The target is a Sel1 repeat family protein from Pseudomonadota.

Target sequence: MGQLDHKYISERMAAAEAGKADALYDLGLLYATGQGVDIDLVEAHKWFNLASVRGIRRALIDRAELARDMSPAEVAEAQRQAREWLSCH

Starting binder sequence: MPPLSRREQERRERRARHFLRFIARQIARGPENTPEQIRMFIRALETFMRKNPDLAPERARALLAALRRLLE

This is the structural model for those sequences.
Amino acid sequence: MGQLDHKYISERMAAAEAGKADALYDLGLLYATGQGVDIDLVEAHKWFNLASVRGIRRALIDRAELARDMSPAEVAEAQRQAREWLSCH
Amino acid sequence: MPPLSRREQERRERRARHFLRFIARQIARGPENTPEQIRMFIRALETFMRKNPDLAPERARALLAALRRLLE
Repeated sequence: MGQLDHKYISERMAAAEAGKADALYDLGLLYATGQGVDIDLVEAHKWFNLASVRGIRRALIDRAELARDMSPAEVAEAQRQAREWLSCH
Repeated sequence: MPPLSRREQERRERRARHFLRFIARQIARGPENTPEQIRMFIRALETFMRKNPDLAPERARALLAALRRLLE
């Protein structure tokens, strides 16, 4: 079953590109935990932000938890990337 | 294990605490997670424990047991 193999992650990324809120949230979890990708808190913060914009309210809490281990510069970069993503999607 | 400066070790410890808190928060929301998400958290925690056997090993084992109970 395509749990966290390469095909599962590709399917989650494709669904996220289509703006599906659950996929945006799942990408946040993948980057926060390093499953199939290296841990990347900037990416995780970005994807949780986008998931919250699309209605996944628990993503706000997960985003805030990540920010506790991020520098202000990292948070600013994640916010910039989220704005860029929204401008193209 | 290569020696770390005091500041680097403090950052490593702080990030471990934040990671473990993140996992604990997910456990607290247990019914809201899918089985696939819970298995992802288990793998992440197992990886953390393998790479950081010196950081809060009793707490990490307790969190792992709690995650496994969510799949039962």

Every structure and change in binding described here is computed, not measured.

What happens when Arg43Val and Ala44Lys are made in the starting binder, the first reference? Predicted binding is greatly reduced. In the binder's second helix, Arg43 hydrogen-bonds to target Gln35 and Ala44 rests against target Thr33. The variant cannot be placed reliably on the target. A long, charged lysine may not fit where alanine sat, but the two replacements cannot be judged separately.

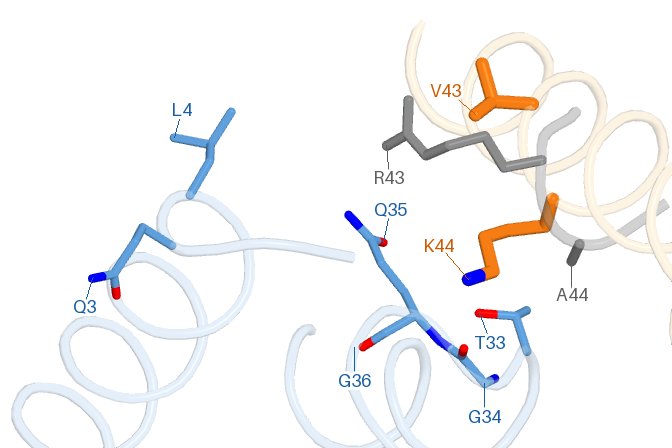
Arg43Val and Ala44Lys near target Thr33 and Gln35, with old side chains gray, new ones orange and target residues blue. In every panel, a dashed line is a polar contact in that particular model; some don't hold up in repeat predictions, and the text doesn't count them.

How does Arg14Ala fare? Predicted binding is essentially unchanged, and the reference stays. Arg14, in the first helix, only grazes target Asp69, and alanine makes no lasting contact, so this charge seems dispensable.

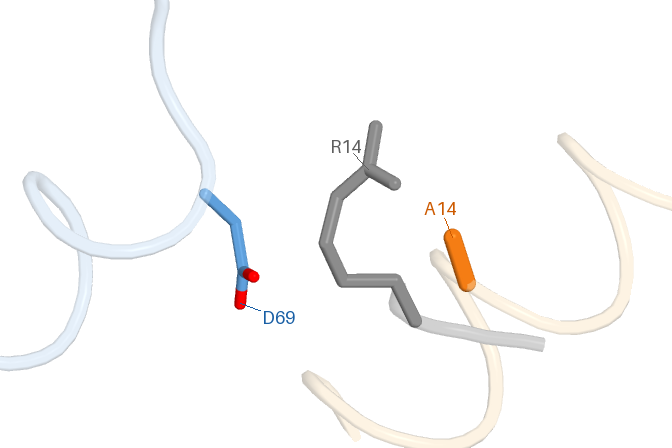
Arg14Ala beside target Asp69.

What does Phe22Asn do? Computed binding goes down sharply. From the first helix, Phe22 lies against the target's Leu29, Ala32, Phe48, Asp62 and Leu66, a mostly nonpolar patch. With asparagine, no dependable binding arrangement emerges, probably because a small polar amide cannot cover that surface.

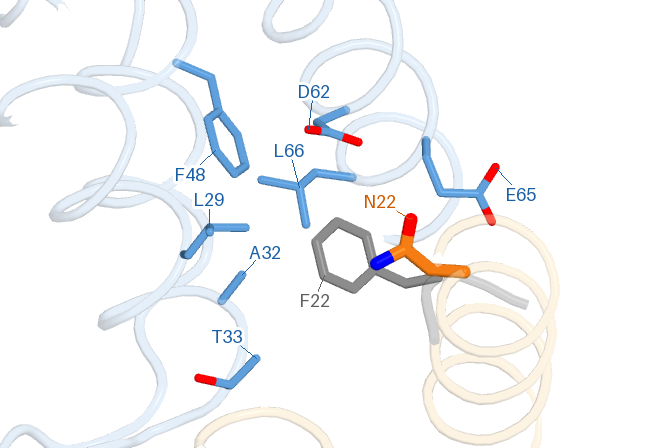
Phe22Asn, with the variant laid onto the reference's pose, near target Leu29, Ala32, Phe48 and Leu66.

What comes of pairing Gln26Arg with Arg39Tyr? The pair is predicted to be harmless but brings no gain. In the first helix, Gln26 hydrogen-bonds to target Asp62, whereas arginine forms a salt bridge there and a hydrogen bond to target Tyr25. Binder Arg25 meanwhile loses its salt bridge to target Glu65, which may cancel any benefit. Position 39 has no persistent target contact with either side chain.

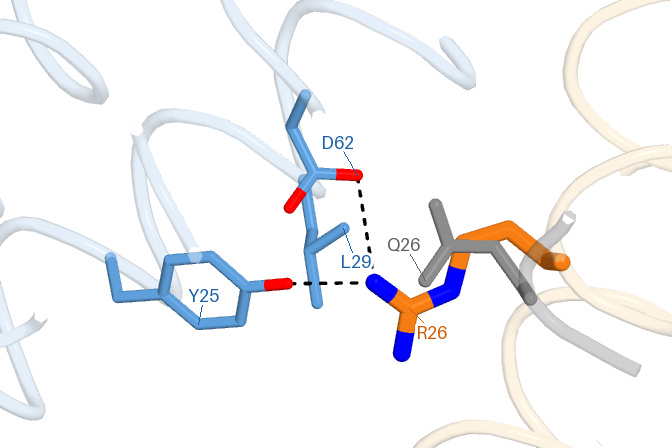
Gln26Arg with target Tyr25, Leu29 and Asp62.

How does Met40His compare with the reference? Predicted binding stays about level, so it is not kept. Met40, in the second helix, sits against the target's Leu29, Leu30 and Gln35. Histidine touches the target's Leu30, Thr33 and Gln35 and hydrogen-bonds to Thr33 and the Leu29 backbone. Those bonds may just repay the cost of burying a more polar group.

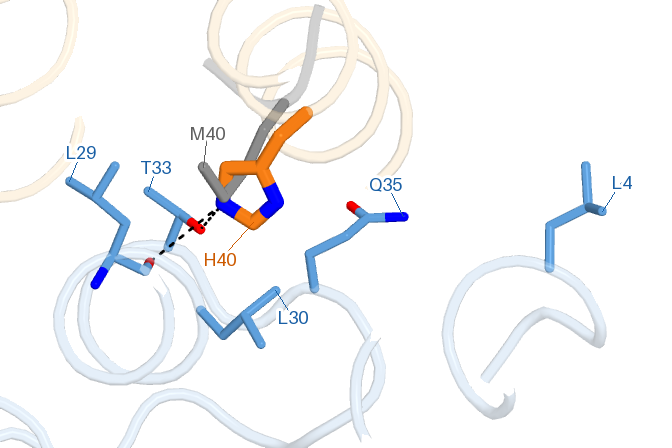
Met40His among target Leu29, Leu30, Thr33 and Gln35.

What follows from Phe22Leu with Arg43Asn? Computed binding hardly moves, and the reference stands. Leucine retains only target Leu29 and Asp62 from the phenylalanine's broad patch, while Asn43 gives up the hydrogen bond to target Gln35. Alongside the Phe22Asn round, this suggests that nonpolar character at position 22 matters more than the ring itself.

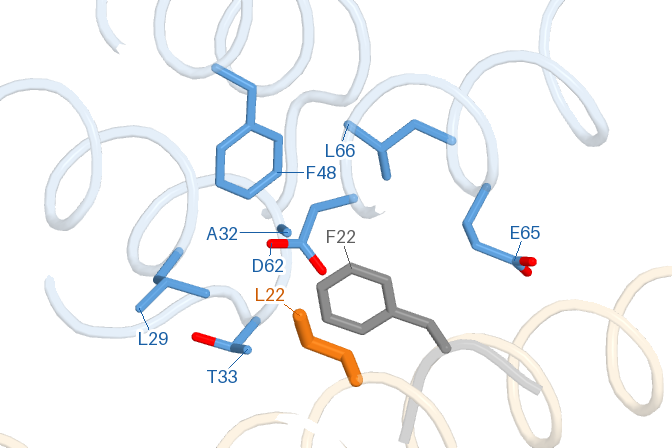
Phe22Leu near target Leu29, Ala32, Phe48 and Asp62.

What is the effect of Met40Leu with Arg43Ala? Together they are predicted to boost binding greatly, and this design becomes the reference. Leu40 keeps methionine's partners and adds the target's Leu4 and Thr33. Ala43 merely brushes target Gln35, where arginine made a hydrogen bond. Branched leucine may fill this leucine-lined site better, and removing arginine may ease crowding, but neither can be credited alone.

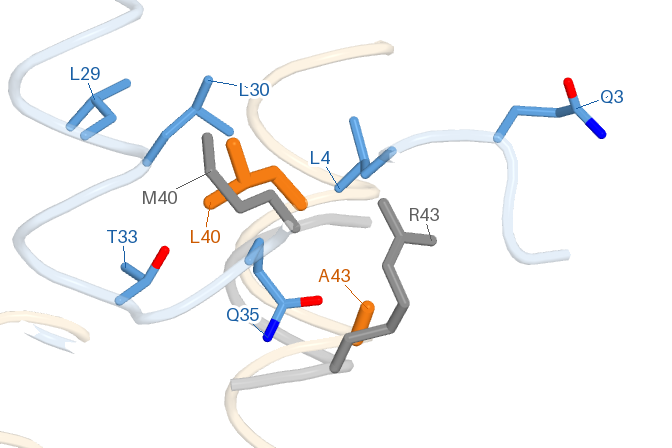
Met40Leu and Arg43Ala with target Leu4, Leu29, Leu30, Thr33 and Gln35.

How do His18Gln and Arg25Lys perform together? The variant is a better predicted binder and takes over as the reference. In the first helix, Gln18 leans on target Asp69 as histidine did. Lys25 still touches target Glu65, but lacks arginine's salt bridge and lies near the like-charged target Arg68. Binder Glu36 gains contact with target Tyr8. These contacts offer no clear reason for the gain.

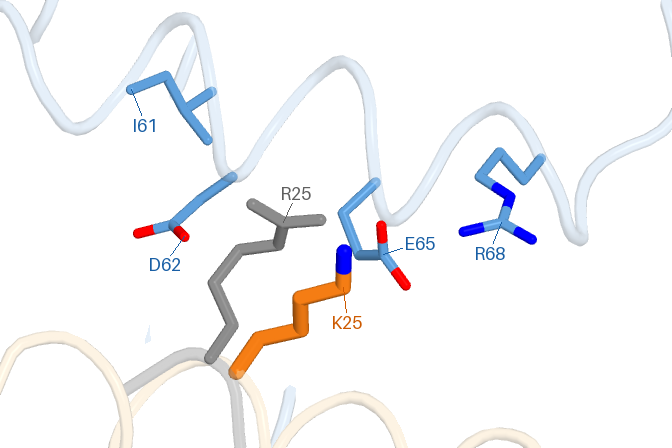
Arg25Lys near target Glu65 and Arg68.

What about Phe19Leu with Glu32Leu? Predicted binding is about the same, so neither is adopted. Both sit in the first helix, where Leu19 meets target Thr33 as phenylalanine did and Leu32 preserves a backbone hydrogen bond to target Arg58. Neither contact appears to need the original side chain.

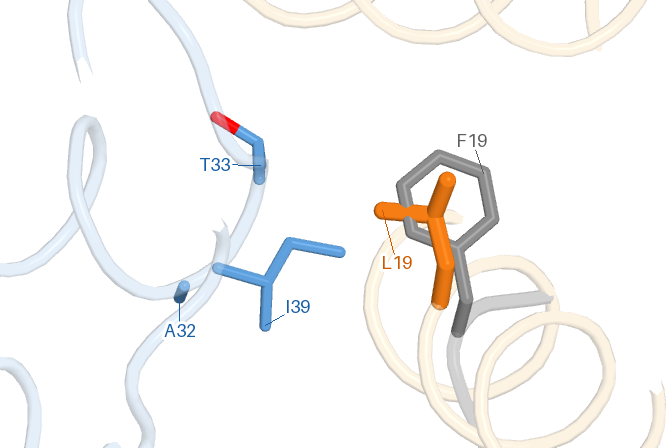
Phe19Leu near target Ala32, Thr33 and Ile39.

What does Lys25Arg do on its own? It is predicted to diminish binding. Arginine regains the salt bridge to target Glu65 and touches target Ile61, which looks favorable, so the contacts leave the loss unexplained. This reversal does isolate lysine as the preferred residue in this design, and Lys25 stays.

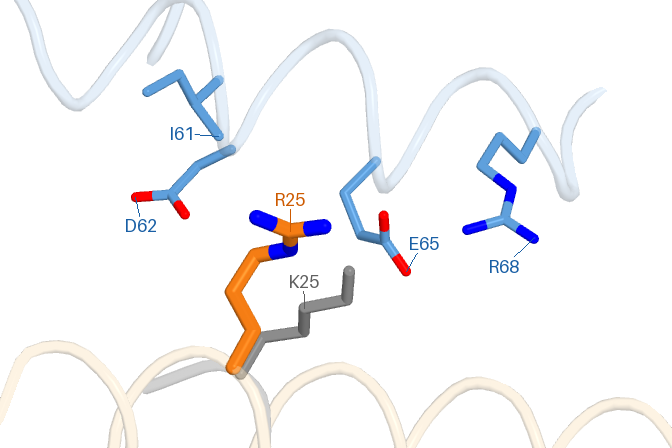
Lys25Arg with target Ile61, Glu65 and Arg68.

How does Ala43Glu turn out? The variant is a poorer predicted binder. Ala43 lies against target Gly2, while glutamate meets target Gln3 instead. Elsewhere, binder Gln37 loses its hydrogen bond to target Asp26, and binder Glu36 its contact with target Tyr8. A larger, charged group beside the target's N-terminus may nudge the second helix out of place.

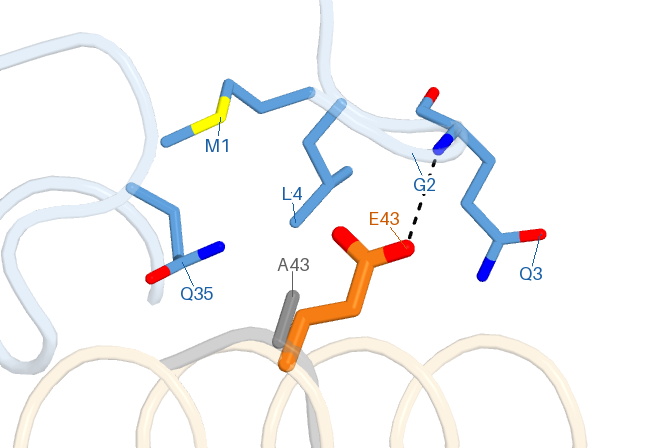
Ala43Glu beside target Gly2, Gln3 and Leu4.

What happens with Leu40Met and Ala43Arg? Computed binding goes down. Methionine keeps only target Leu29 and Leu30, losing the target's Leu4, Thr33 and Gln35, and arginine scarcely reaches target Asp5 and Gln35. Restoring both starting residues supports the value of the Leu40 and Ala43 pair, which is retained, without separating their contributions.

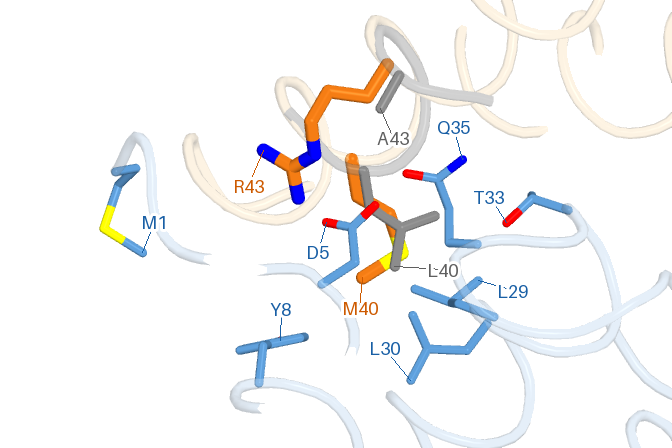
Leu40Met and Ala43Arg near target Asp5, Leu29, Leu30 and Gln35.

What does Glu32Asp bring? Predicted binding is effectively unchanged, as is the reference. The shorter acid keeps the backbone hydrogen bond to target Arg58, just as leucine did, consistent with a contact that depends little on the side chain.

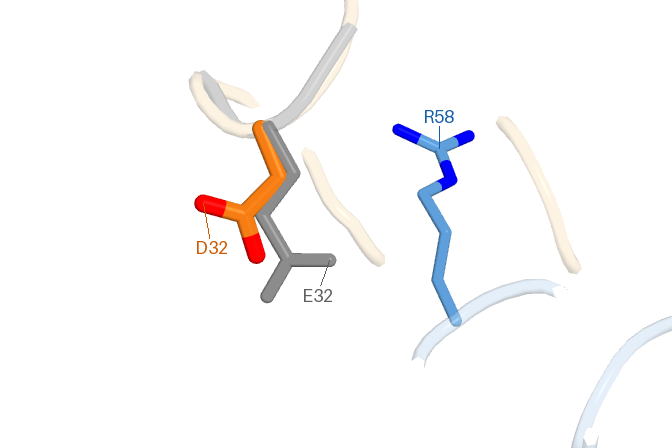
Glu32Asp beside target Arg58.

How do Ile23Thr and Gln37Glu fare? The combination is predicted to be very harmful. Gln37, in the second helix, hydrogen-bonds to target Asp26 and touches target Leu29. Glutamate gains a salt bridge to target Arg58 and contact with target Tyr25, but replaces the hydrogen bond with a negative charge beside Asp26. Repulsion is a plausible cause. However, Ile23 in the first helix, which only skims target Thr33, might support the binder's own fold, so its replacement could share the blame.

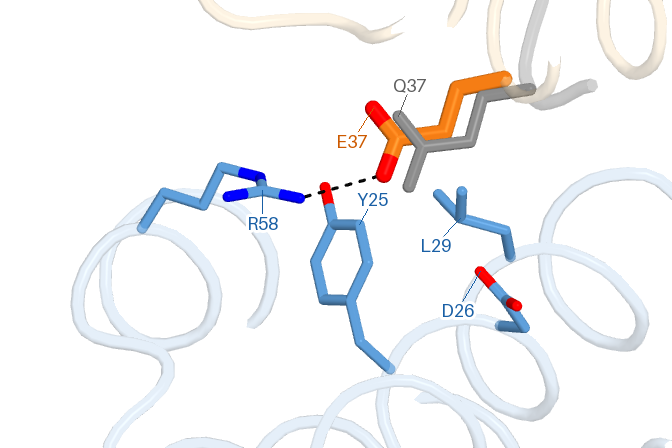
Gln37Glu among target Tyr25, Asp26, Leu29 and Arg58.

What is the result of Asn33His? Predicted binding is improved, and the variant becomes the reference. In the loop between the binder's helices, Asn33 hydrogen-bonds to target Arg58, whereas histidine lies against target Tyr25. Binder Arg29 and Glu32 also gain contact with target Ile61 and Arg58, respectively. Packing between the two rings may be worth more than an exposed hydrogen bond, even though binder Phe22 and Gln26 lose some contacts.

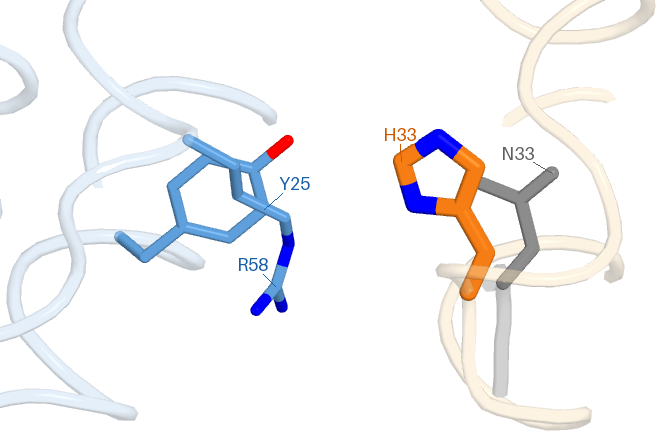
Asn33His with target Tyr25 and Arg58.

What comes of Phe22His with Ala43Met? This is a far poorer predicted binder. Phe22 covers the target's Ala32, Thr33, Phe48 and Leu66, but histidine only grazes the first two. Met43 presses against the target's Gly2, Gln3 and Leu4, which alanine barely reaches. A polar ring on the nonpolar patch is the likelier cause, echoing asparagine, though added bulk at position 43 may contribute.

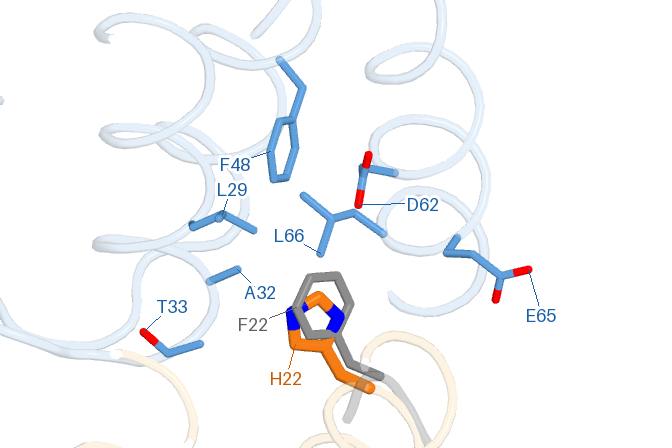
Phe22His near target Ala32, Thr33, Phe48 and Leu66.

What do Gln18Ile and Leu40Arg do together? They are predicted to diminish binding severely, and the binder adopts a different pose. Arg40 leaves the site around target Leu29 and Leu30 for a salt bridge with target Asp5. Position 18 moves from target Asp69 to the target's Leu29, Ala32 and Thr33. The leucine-lined site probably cannot accept a charge, although isoleucine's preference for nonpolar surface may also drive the shift.

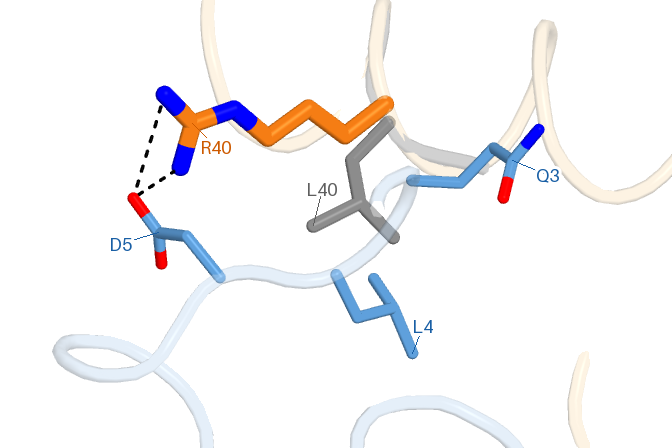
Leu40Arg near target Gln3, Leu4 and Asp5, with the reference binder laid onto the variant's pose.

The best design overall is the reference set by the Asn33His round, carrying His18Gln, Arg25Lys, Asn33His, Met40Leu and Arg43Ala. It is a far better predicted binder than the starting design, and its interface is modelled with confidence.

Final binder sequence: MPPLSRREQERRERRARQFLRFIAKQIARGPEHTPEQIRLFIAALETFMRKNPDLAPERARALLAALRRLLE

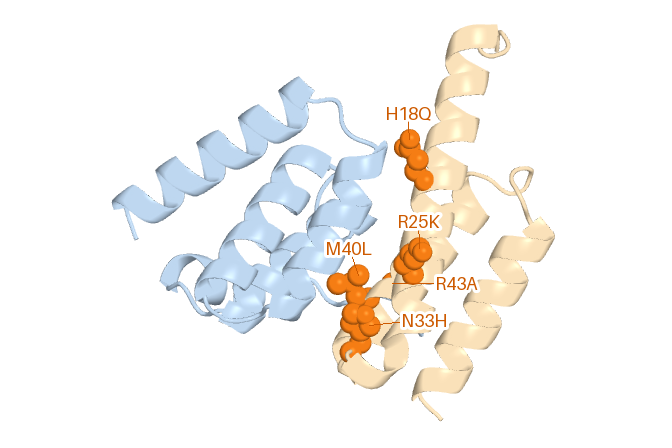
The whole final complex, with the target pale blue, the binder pale orange and side chains that differ from the start as orange spheres.

For this target, the predictions favor a binder with two nonpolar anchors. Position 22 suits phenylalanine against the target's Ala32, Thr33, Phe48 and Leu66, with leucine tolerated in one pairing. Position 40 suits leucine among the target's Leu4, Leu29, Leu30 and Thr33, accompanied by a small alanine at position 43. Binder Phe19, Phe41 and Ala44 add packing around target Thr33.

Around these anchors, the favored binder has histidine at position 33 against target Tyr25, a neutral glutamine at 37 bonding to target Asp26, and lysine rather than arginine at 25. Its Gln18, Arg21, Gln26 and Arg29 meet the acidic stretch formed by the target's Asp62, Glu65 and Asp69, while positions 14 and 32 tolerate change.

The predictions argue against polar residues at binder position 22 and glutamate at 43. Less certainly, because they were tried only in pairs, they disfavor glutamate at 37, arginine at 40 and lysine at 44. An extra salt bridge is not by itself a reason to expect tighter binding here.